Q: An aspartate sits at the edge of a hydrophobic patch on this target, a DUF86 domain-containing protein from Bacteroidales. What does a 71-residue minibinder need there?

The target: MRQVNPEKESIYYIQQWSKEINCADDFLASMDKVMVFNACVMRLQVIGEQVGKLLSLQPSPLSEYKEIPWLAIYDMRNLISHEYSNVDEQIVFTTIKNDLIELDKVITVLLNKYL

The starting binder: SPAFWYLGVYALVFQKKDDPELKAAFDEASKEMKAYLRQGDMAGPKAALKEFLRKYRDELGDNPDIDRFLN

The two are predicted to dock like this:
């Protein structure tokens, strides 16, 4: 069951890669941190894509968590796919530091529910 | 949290390729939101995004998440 959920895997990698990112400007501080930024954005795209797949299920397991903007998370995938150069480091920083924890919590609950 | 909402709304605005007024208005709201985020303020970005959405709701198409966010 180690690789059961791409959303949870992507959240784990983002958290590991961003441990030394303490403000949005840190993403721009060196080539290595620019690479961290790019990797984090690609993993956010994966998360959005997987949310879209979960939303399409009938019944969708995400329908119980209406407080999370699942459609907005899916639309984020479309933005990244078509306008990657416009993805702002401040927004990425806020997303990974403030929003991923709640998402991880929900994914953990869903994994426990569908053993 | 305002960041996922920002990205989702940006994606919708991007899809309206023939509406430069909408894109310019979103760019101004974005500058305001980012200024708040640099200060660690999460309420300001949410308010700025809500103000934009109330003004331009009809241009963005049907989206139950936006309607829920505004209520």
């Amino acid at each position: 069951m180690r690789q059961v959920n791409p959303e949870k895997e992507s959240i784990y990698y983002i958290q590991q890669w961003s441990k030394e990112i303490n403000c949005a400007d840190d993403f721009l501080a060196s080539m290595d941190k620019v690479m961290v930024f790019n990797a984090c954005v690609m993993r956010l795209q994966v998360i959005g894509e997987q949310v879209g797949k979960l939303l399409s299920l009938q019944p969708s397991p995400l329908s119980e968590y209406k407080e999370i903007p699942w459609l907005a998370i899916y639309d984020m995938r479309n933005l990244i796919s078509h306008e990657y150069s416009n993805v702002d480091e401040q927004i990425v920083f806020t997303t990974i530091k403030n929003d991923l924890i709640e998402l991880d919590k929900v994914i953990t609950v869903l994994l426990n529910k569908y053993l | 949290s305002p960041a996922f909402w920002y990205l989702g709304v940006y994606a919708l605005v991007f899809q309206k390729k023939d509406d430069p007024e909408l894109k310019a208005a979103f760019d101004e709201a974005s500058k305001e939101m980012k200024a708040y985020l640099r200060q660690g303020d999460m309420a300001g970005p949410k308010a700025a995004l809500k103000e934009f959405l109330r003004k331009y709701r009809d241009e963005l198409g049907d989206n139950p998440d936006i309607d829920r966010f505004l209520n």

A: The structures here are computed rather than measured, so every effect on binding is a prediction. The binder's first helix lays Phe4 and Leu7 against that patch, around target Met76, while its N-terminus meets the aspartate, Asp99. Each mutant carries swaps in the binder and is compared with the template, the best design so far.

Q: Tyr6 rests against target Ile91, and Lys34 forms a salt bridge with target Asp88. Is Tyr6→Phe with Lys34→Trp deleterious to predicted binding?

A: Yes, it is predicted to be deleterious, so the start remains the template. The mutant cannot be placed reliably on the target. Losing the charge pair may hurt, but neither swap is isolated.

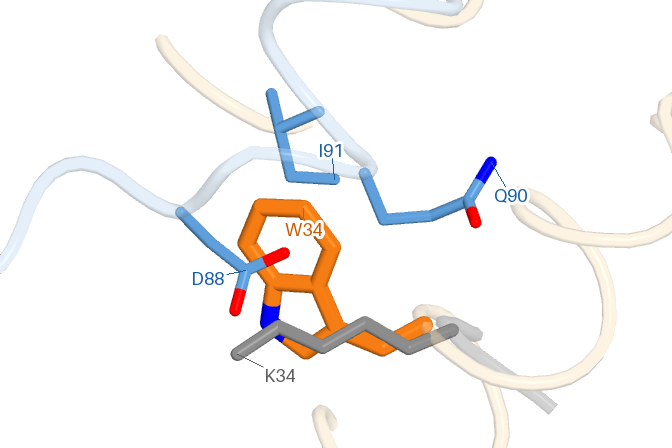
Lys34→Trp, overlaid on the starting pose near target Asp88, Gln90 and Ile91, with the old side chain gray, the new one orange and target residues blue. Each close-up shows one of several predicted models, with close polar atoms joined by dashes; only those that persist from model to model count as bonds in the text.

Q: Tyr10, in the first helix, touches target Leu79 and Asn86. Does Tyr10→Gln give better modelled affinity than the template has?

A: Yes, far better modelled affinity, and this becomes the template. Gln10 keeps the Leu79 contact and hydrogen-bonds to the backbone of Asn86, which its flexible amide probably reaches more easily than a rigid ring can. Elsewhere, the binder's Ser1 gains a backbone hydrogen bond to target Asp99, and its Arg38 a salt bridge with target Asp25.

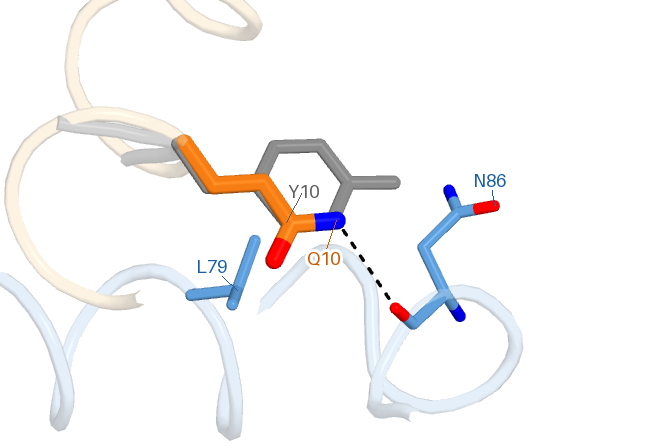
Tyr10→Gln beside target Leu79 and Asn86.

Q: Ser1, in the terminal loop, hydrogen-bonds to target Asp99. Ser1→Arg: good idea or bad idea?

A: Good idea; predicted affinity rises, and the swap is kept. Arg1 lies against target Ile68 and Pro69 and forms a salt bridge with Glu102. The backbones of binder Ala3 and Phe4 now bond to Asp99, and Phe4 reaches target Leu100. The gain may reflect both added packing and a better-seated helix.

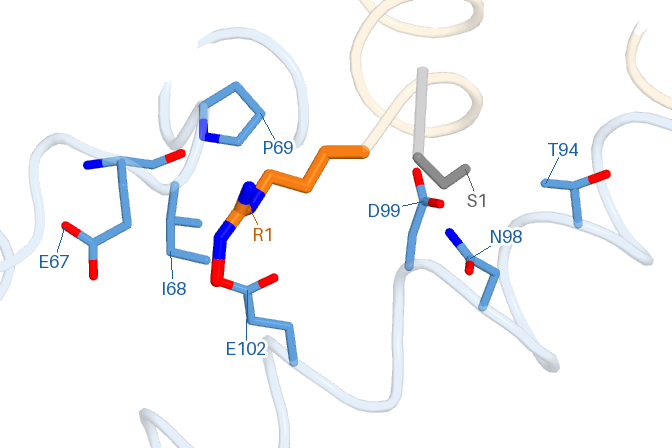
Ser1→Arg near target Ile68, Pro69, Asp99 and Glu102.

Q: Gly8, in the first helix, only grazes target Ala72, Asp75 and Met76. Compared with the template, does Gly8→Ser improve computed binding?

A: No, computed binding declines. Ser8 meets Ala72 and binder Lys34 gains target Gln90, but Phe4 loses target Leu100 and Leu103, and Ala11 loses target Leu79. Even a small side chain here seems to lift the helix off the patch.

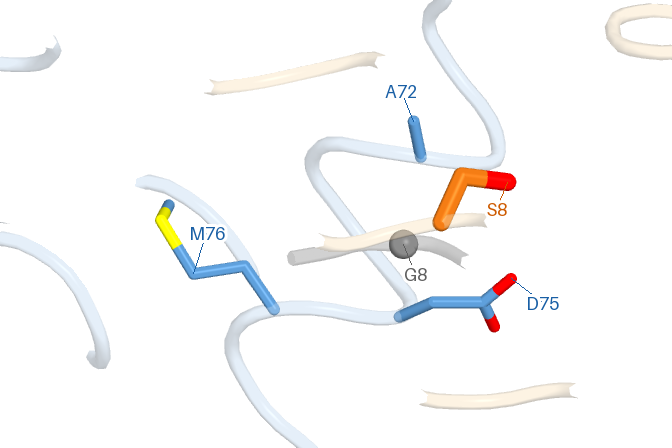
Gly8→Ser facing target Ala72, Asp75 and Met76.

Q: Arg38, in the second helix, pairs with target Asp25 and touches Gln90. Is Arg38→Met deleterious?

A: No, it is predicted to be neutral, and the template keeps arginine. Met38 still touches Gln90, and binder Leu7 picks up target Leu79. The salt bridge appears dispensable.

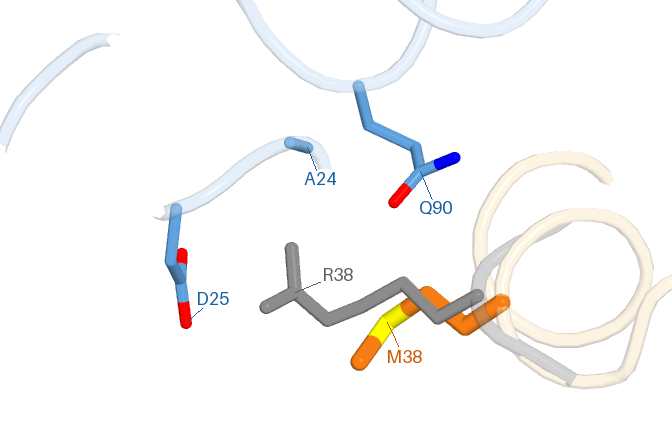
Arg38→Met near target Asp25 and Gln90.

Q: Phe14, late in the first helix, lies against target Glu83 and Asn86. Does Phe14→Leu give better expected affinity?

A: No, expected affinity is about equal, so phenylalanine stays. Leu14 holds both contacts, and binder Leu7 again adds target Leu79. A smaller nonpolar group apparently serves as well as the ring.

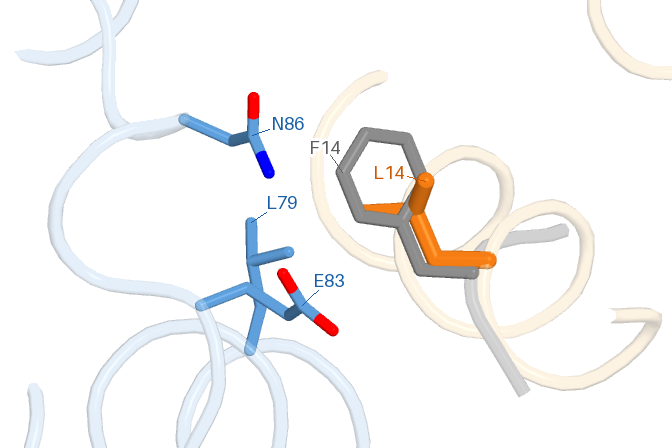
Phe14→Leu beside target Leu79, Glu83 and Asn86.

Q: Ala3 sits against target Thr94 and Thr95, its backbone bonded to Asp99. Is Ala3→Leu a good idea or a bad one?

A: A bad one; predicted binding drops sharply. No dependable bound arrangement emerges, so the new contacts are unknown. Leucine probably needs more room than the start of this helix has against the threonines.

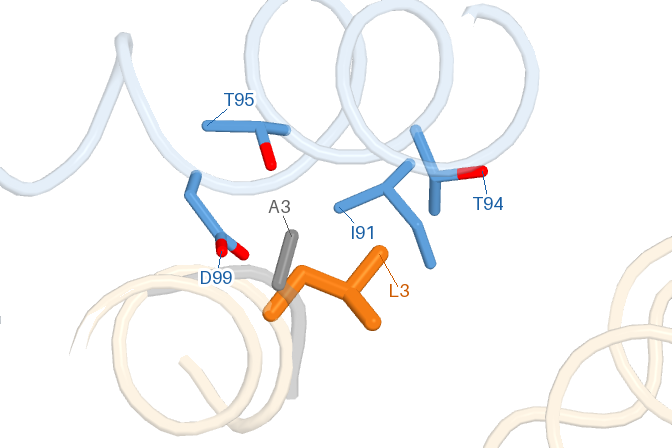
Ala3→Leu near target Thr94, Thr95 and Asp99.

Q: Arg1 touches target Ile68 and Pro69 and pairs with Glu102. Does the Arg1→Pro version improve on the template?

A: Yes, modelled binding improves, and proline is carried forward. Pro1 nestles against target Pro69 and Asp99. The salt bridge goes, and binder Arg68 comes near the like-charged target Lys66, so compact packing at the terminus may matter more than charge.

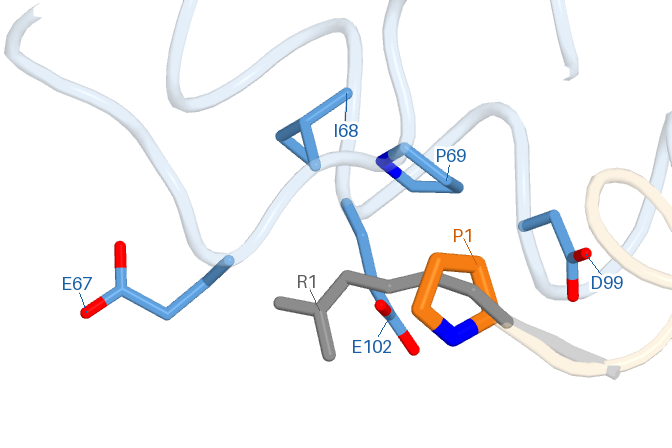
Arg1→Pro near target Pro69, Asp99 and Glu102.

Q: Ala3 still touches target Thr94 and Thr95 and bonds to Asp99. Is Ala3→Pro deleterious?

A: Yes, it is predicted to be severely deleterious. Pro3 touches all three residues, but the hydrogen bond disappears. Proline has no backbone NH to donate, which likely explains much of the loss. Binder Pro1 also loses target Pro69, and Met42 loses target Asn98.

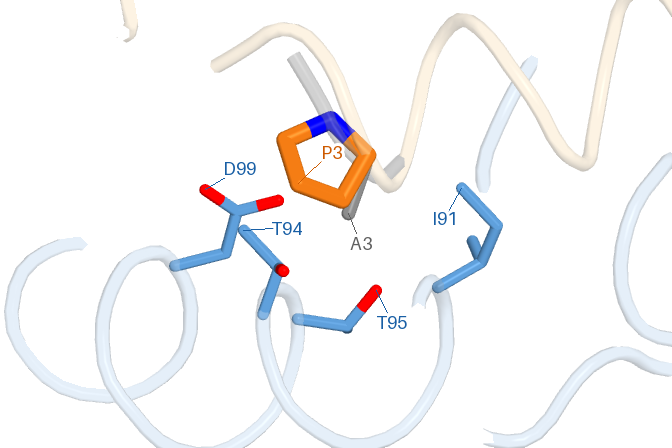
Ala3→Pro beside target Thr94, Thr95 and Asp99.

Q: Phe14 remains against target Glu83 and Asn86. Does Phe14→Asn give better computed affinity?

A: No, poorer computed affinity. Asn14 hydrogen-bonds to Glu83 but gives up the ring's packing, and binder Ala11 loses target Leu79. Binder Asn63 and Asp65 gain contacts with target Leu71 and Pro69, respectively. A polar bond competing with water may not repay the lost nonpolar contact.

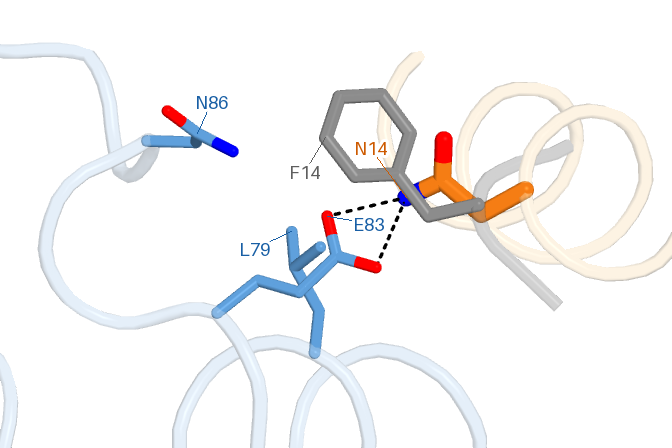
Phe14→Asn near target Leu79, Glu83 and Asn86.

Q: Trp5, in the first helix, leans on target Pro69. Trp5→Leu: good idea or bad idea?

A: Good idea; affinity is expected to rise, and this is the new template. Leu5 only brushes target Pro69 and Ala72. Binder Pro1, Pro64 and Asp65 gain target Ile68, Leu71 and Pro69, respectively, while binder Leu37 and Met42 leave target Thr94, and Met42 also leaves Asn98. Removing the bulky ring may let the binder settle toward the target's Pro69 loop.

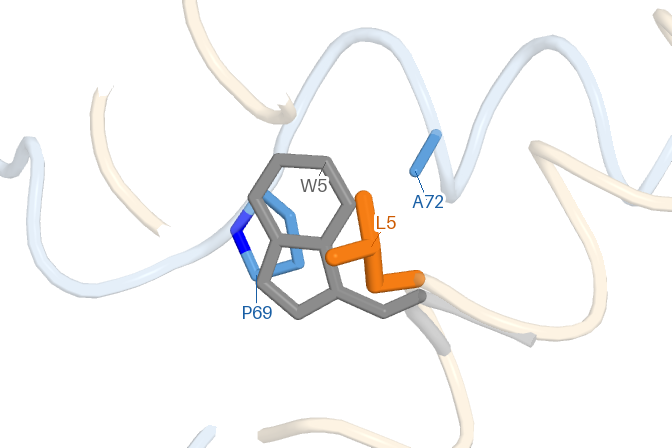
Trp5→Leu beside target Pro69 and Ala72.

Q: Gly8 skims target Ala72, Asp75 and Met76, while Gln10 touches target Leu79 and bonds to Asn86. Does Gly8→Tyr with Gln10→Val improve on the template?

A: No, predicted binding declines steeply, and the mutant's placement is uncertain. Tyrosine may crowd the target helix, and valine's side chain cannot hydrogen-bond, but their effects cannot be separated.

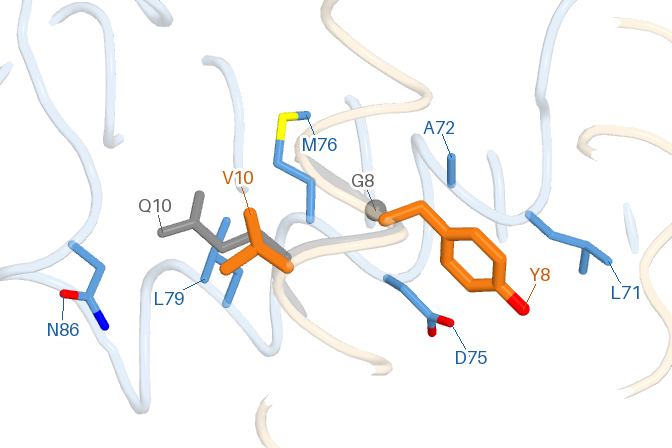
Gly8→Tyr and Gln10→Val near target Ala72, Asp75, Met76, Leu79 and Asn86.

Q: Asp65, in the fourth helix, touches target Pro69 and Leu71 and hydrogen-bonds to the backbone of Trp70, Leu71 and Ala72. Is Asp65→Tyr deleterious?

A: Yes, it is deleterious to modelled binding. Tyr65 lies against Leu71 and Ala72 and bonds to target Asp75, but the backbone bonds vanish, and binder Pro1 and Pro64 lose target Ile68 and Leu71. Aspartate probably caps the exposed NH groups where that target helix begins, a role that packing gained elsewhere does not replace.

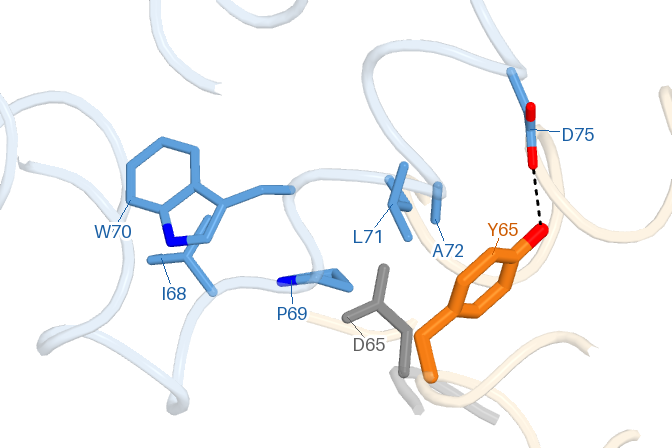
Asp65→Tyr beside target Trp70, Leu71, Ala72 and Asp75.

Q: Pro1 touches target Ile68, Pro69 and Asp99; Pro45, in the third helix, makes no lasting contact with the target. Pro1→Thr with Pro45→Phe: good idea or bad?

A: Good idea; computed affinity rises, and both swaps join the template. Thr1 keeps Pro69 and Asp99, while Phe45 just reaches target Ile91. Binder Leu37 and Met42 regain target Thr94 and Asn98, though Asp65 loses its bond to target Trp70. The binder may sit more evenly, but neither swap can take the credit alone.

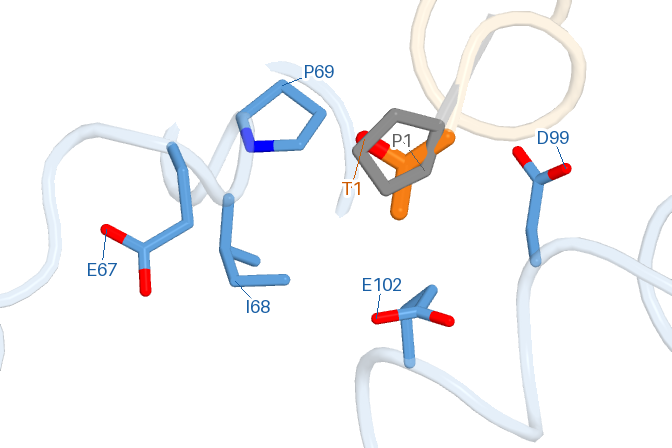
Pro1→Thr near target Ile68, Pro69 and Asp99.

Q: Tyr6 still rests on target Ile91. Compared with the template, does Tyr6→Glu improve predicted binding?

A: No, predicted binding declines. Glu6 also touches Ile91, so the contacts alone don't explain it. A charged group plausibly suits that hydrophobic neighbour less than a ring does.

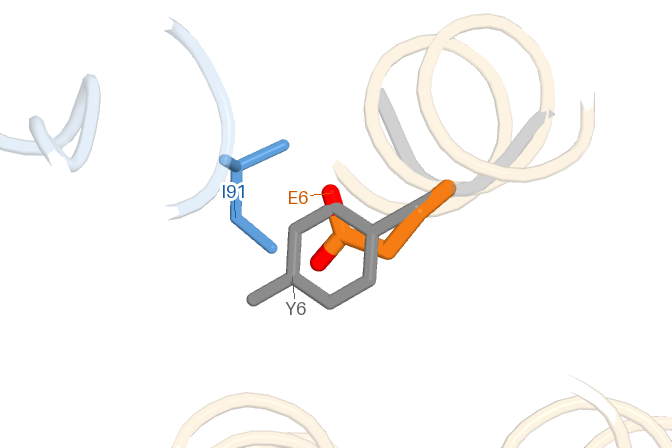
Tyr6→Glu beside target Ile91.

Q: Phe14 still meets target Glu83 and Asn86. Is Phe14→Thr deleterious?

A: No, it is predicted to be neutral, and the template is unchanged. Thr14 keeps only Glu83. Its methyl group may preserve enough of the packing that asparagine gives up.

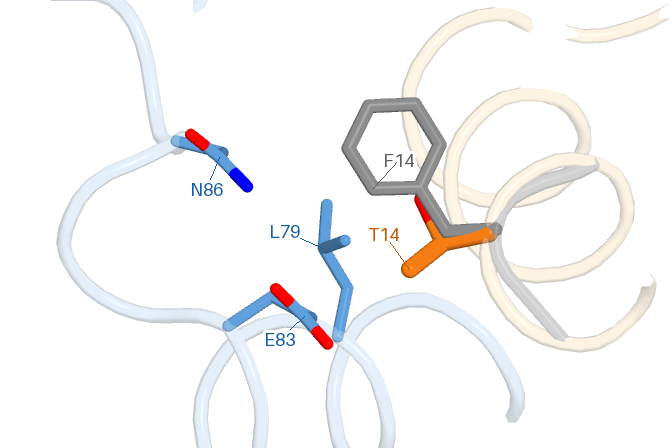
Phe14→Thr near target Leu79, Glu83 and Asn86.

Q: Which design comes out best overall?

A: The one carrying Ser1→Thr, Trp5→Leu, Tyr10→Gln and Pro45→Phe. It is predicted to bind far better than the start, with a confidently modelled interface.

Its sequence: TPAFLYLGVQALVFQKKDDPELKAAFDEASKEMKAYLRQGDMAGFKAALKEFLRKYRDELGDNPDIDRFLN

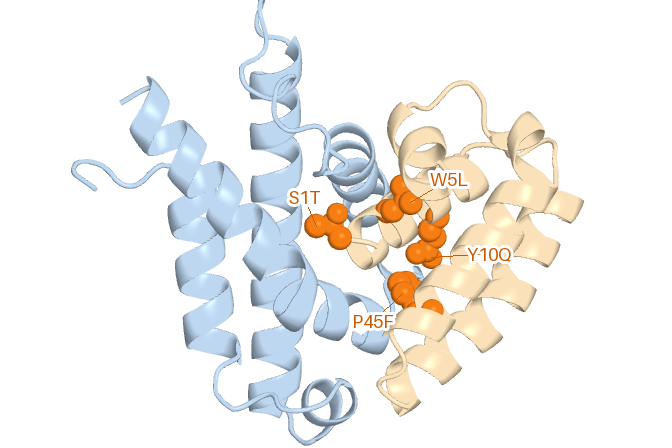
The whole final complex, with the target pale blue, the binder pale orange and side chains that differ from the start as orange spheres.

Q: So what does this target want from a binder?

A: The predictions favor a closely seated first helix. Binder Phe4 and Leu7, never varied here, cover the hydrophobic patch, with Phe4 reaching target Ile73, Met76, Leu100 and Leu103. Hydrogen bonds involving backbone flank that core: binder Ala3 and Phe4 to target Asp99, Gln10 to target Asn86, and Asp65 to target Leu71 and Ala72.

On the binder, they favor alanine at 3, glycine at 8, glutamine at 10, aspartate at 65 and leucine over tryptophan at 5. Position 1 does well with a compact side chain that packs, either proline or, alongside Phe45, threonine. Position 14 accepts phenylalanine, leucine or threonine, and 38 needs no charge. Tyr6 and Lys34 are worth keeping, though the lysine is never changed alone.

They disfavor added bulk at 3 or 8, proline at 3, a negative charge at 6, asparagine at 14, and trading Asp65's bonds to the target backbone for an aromatic ring.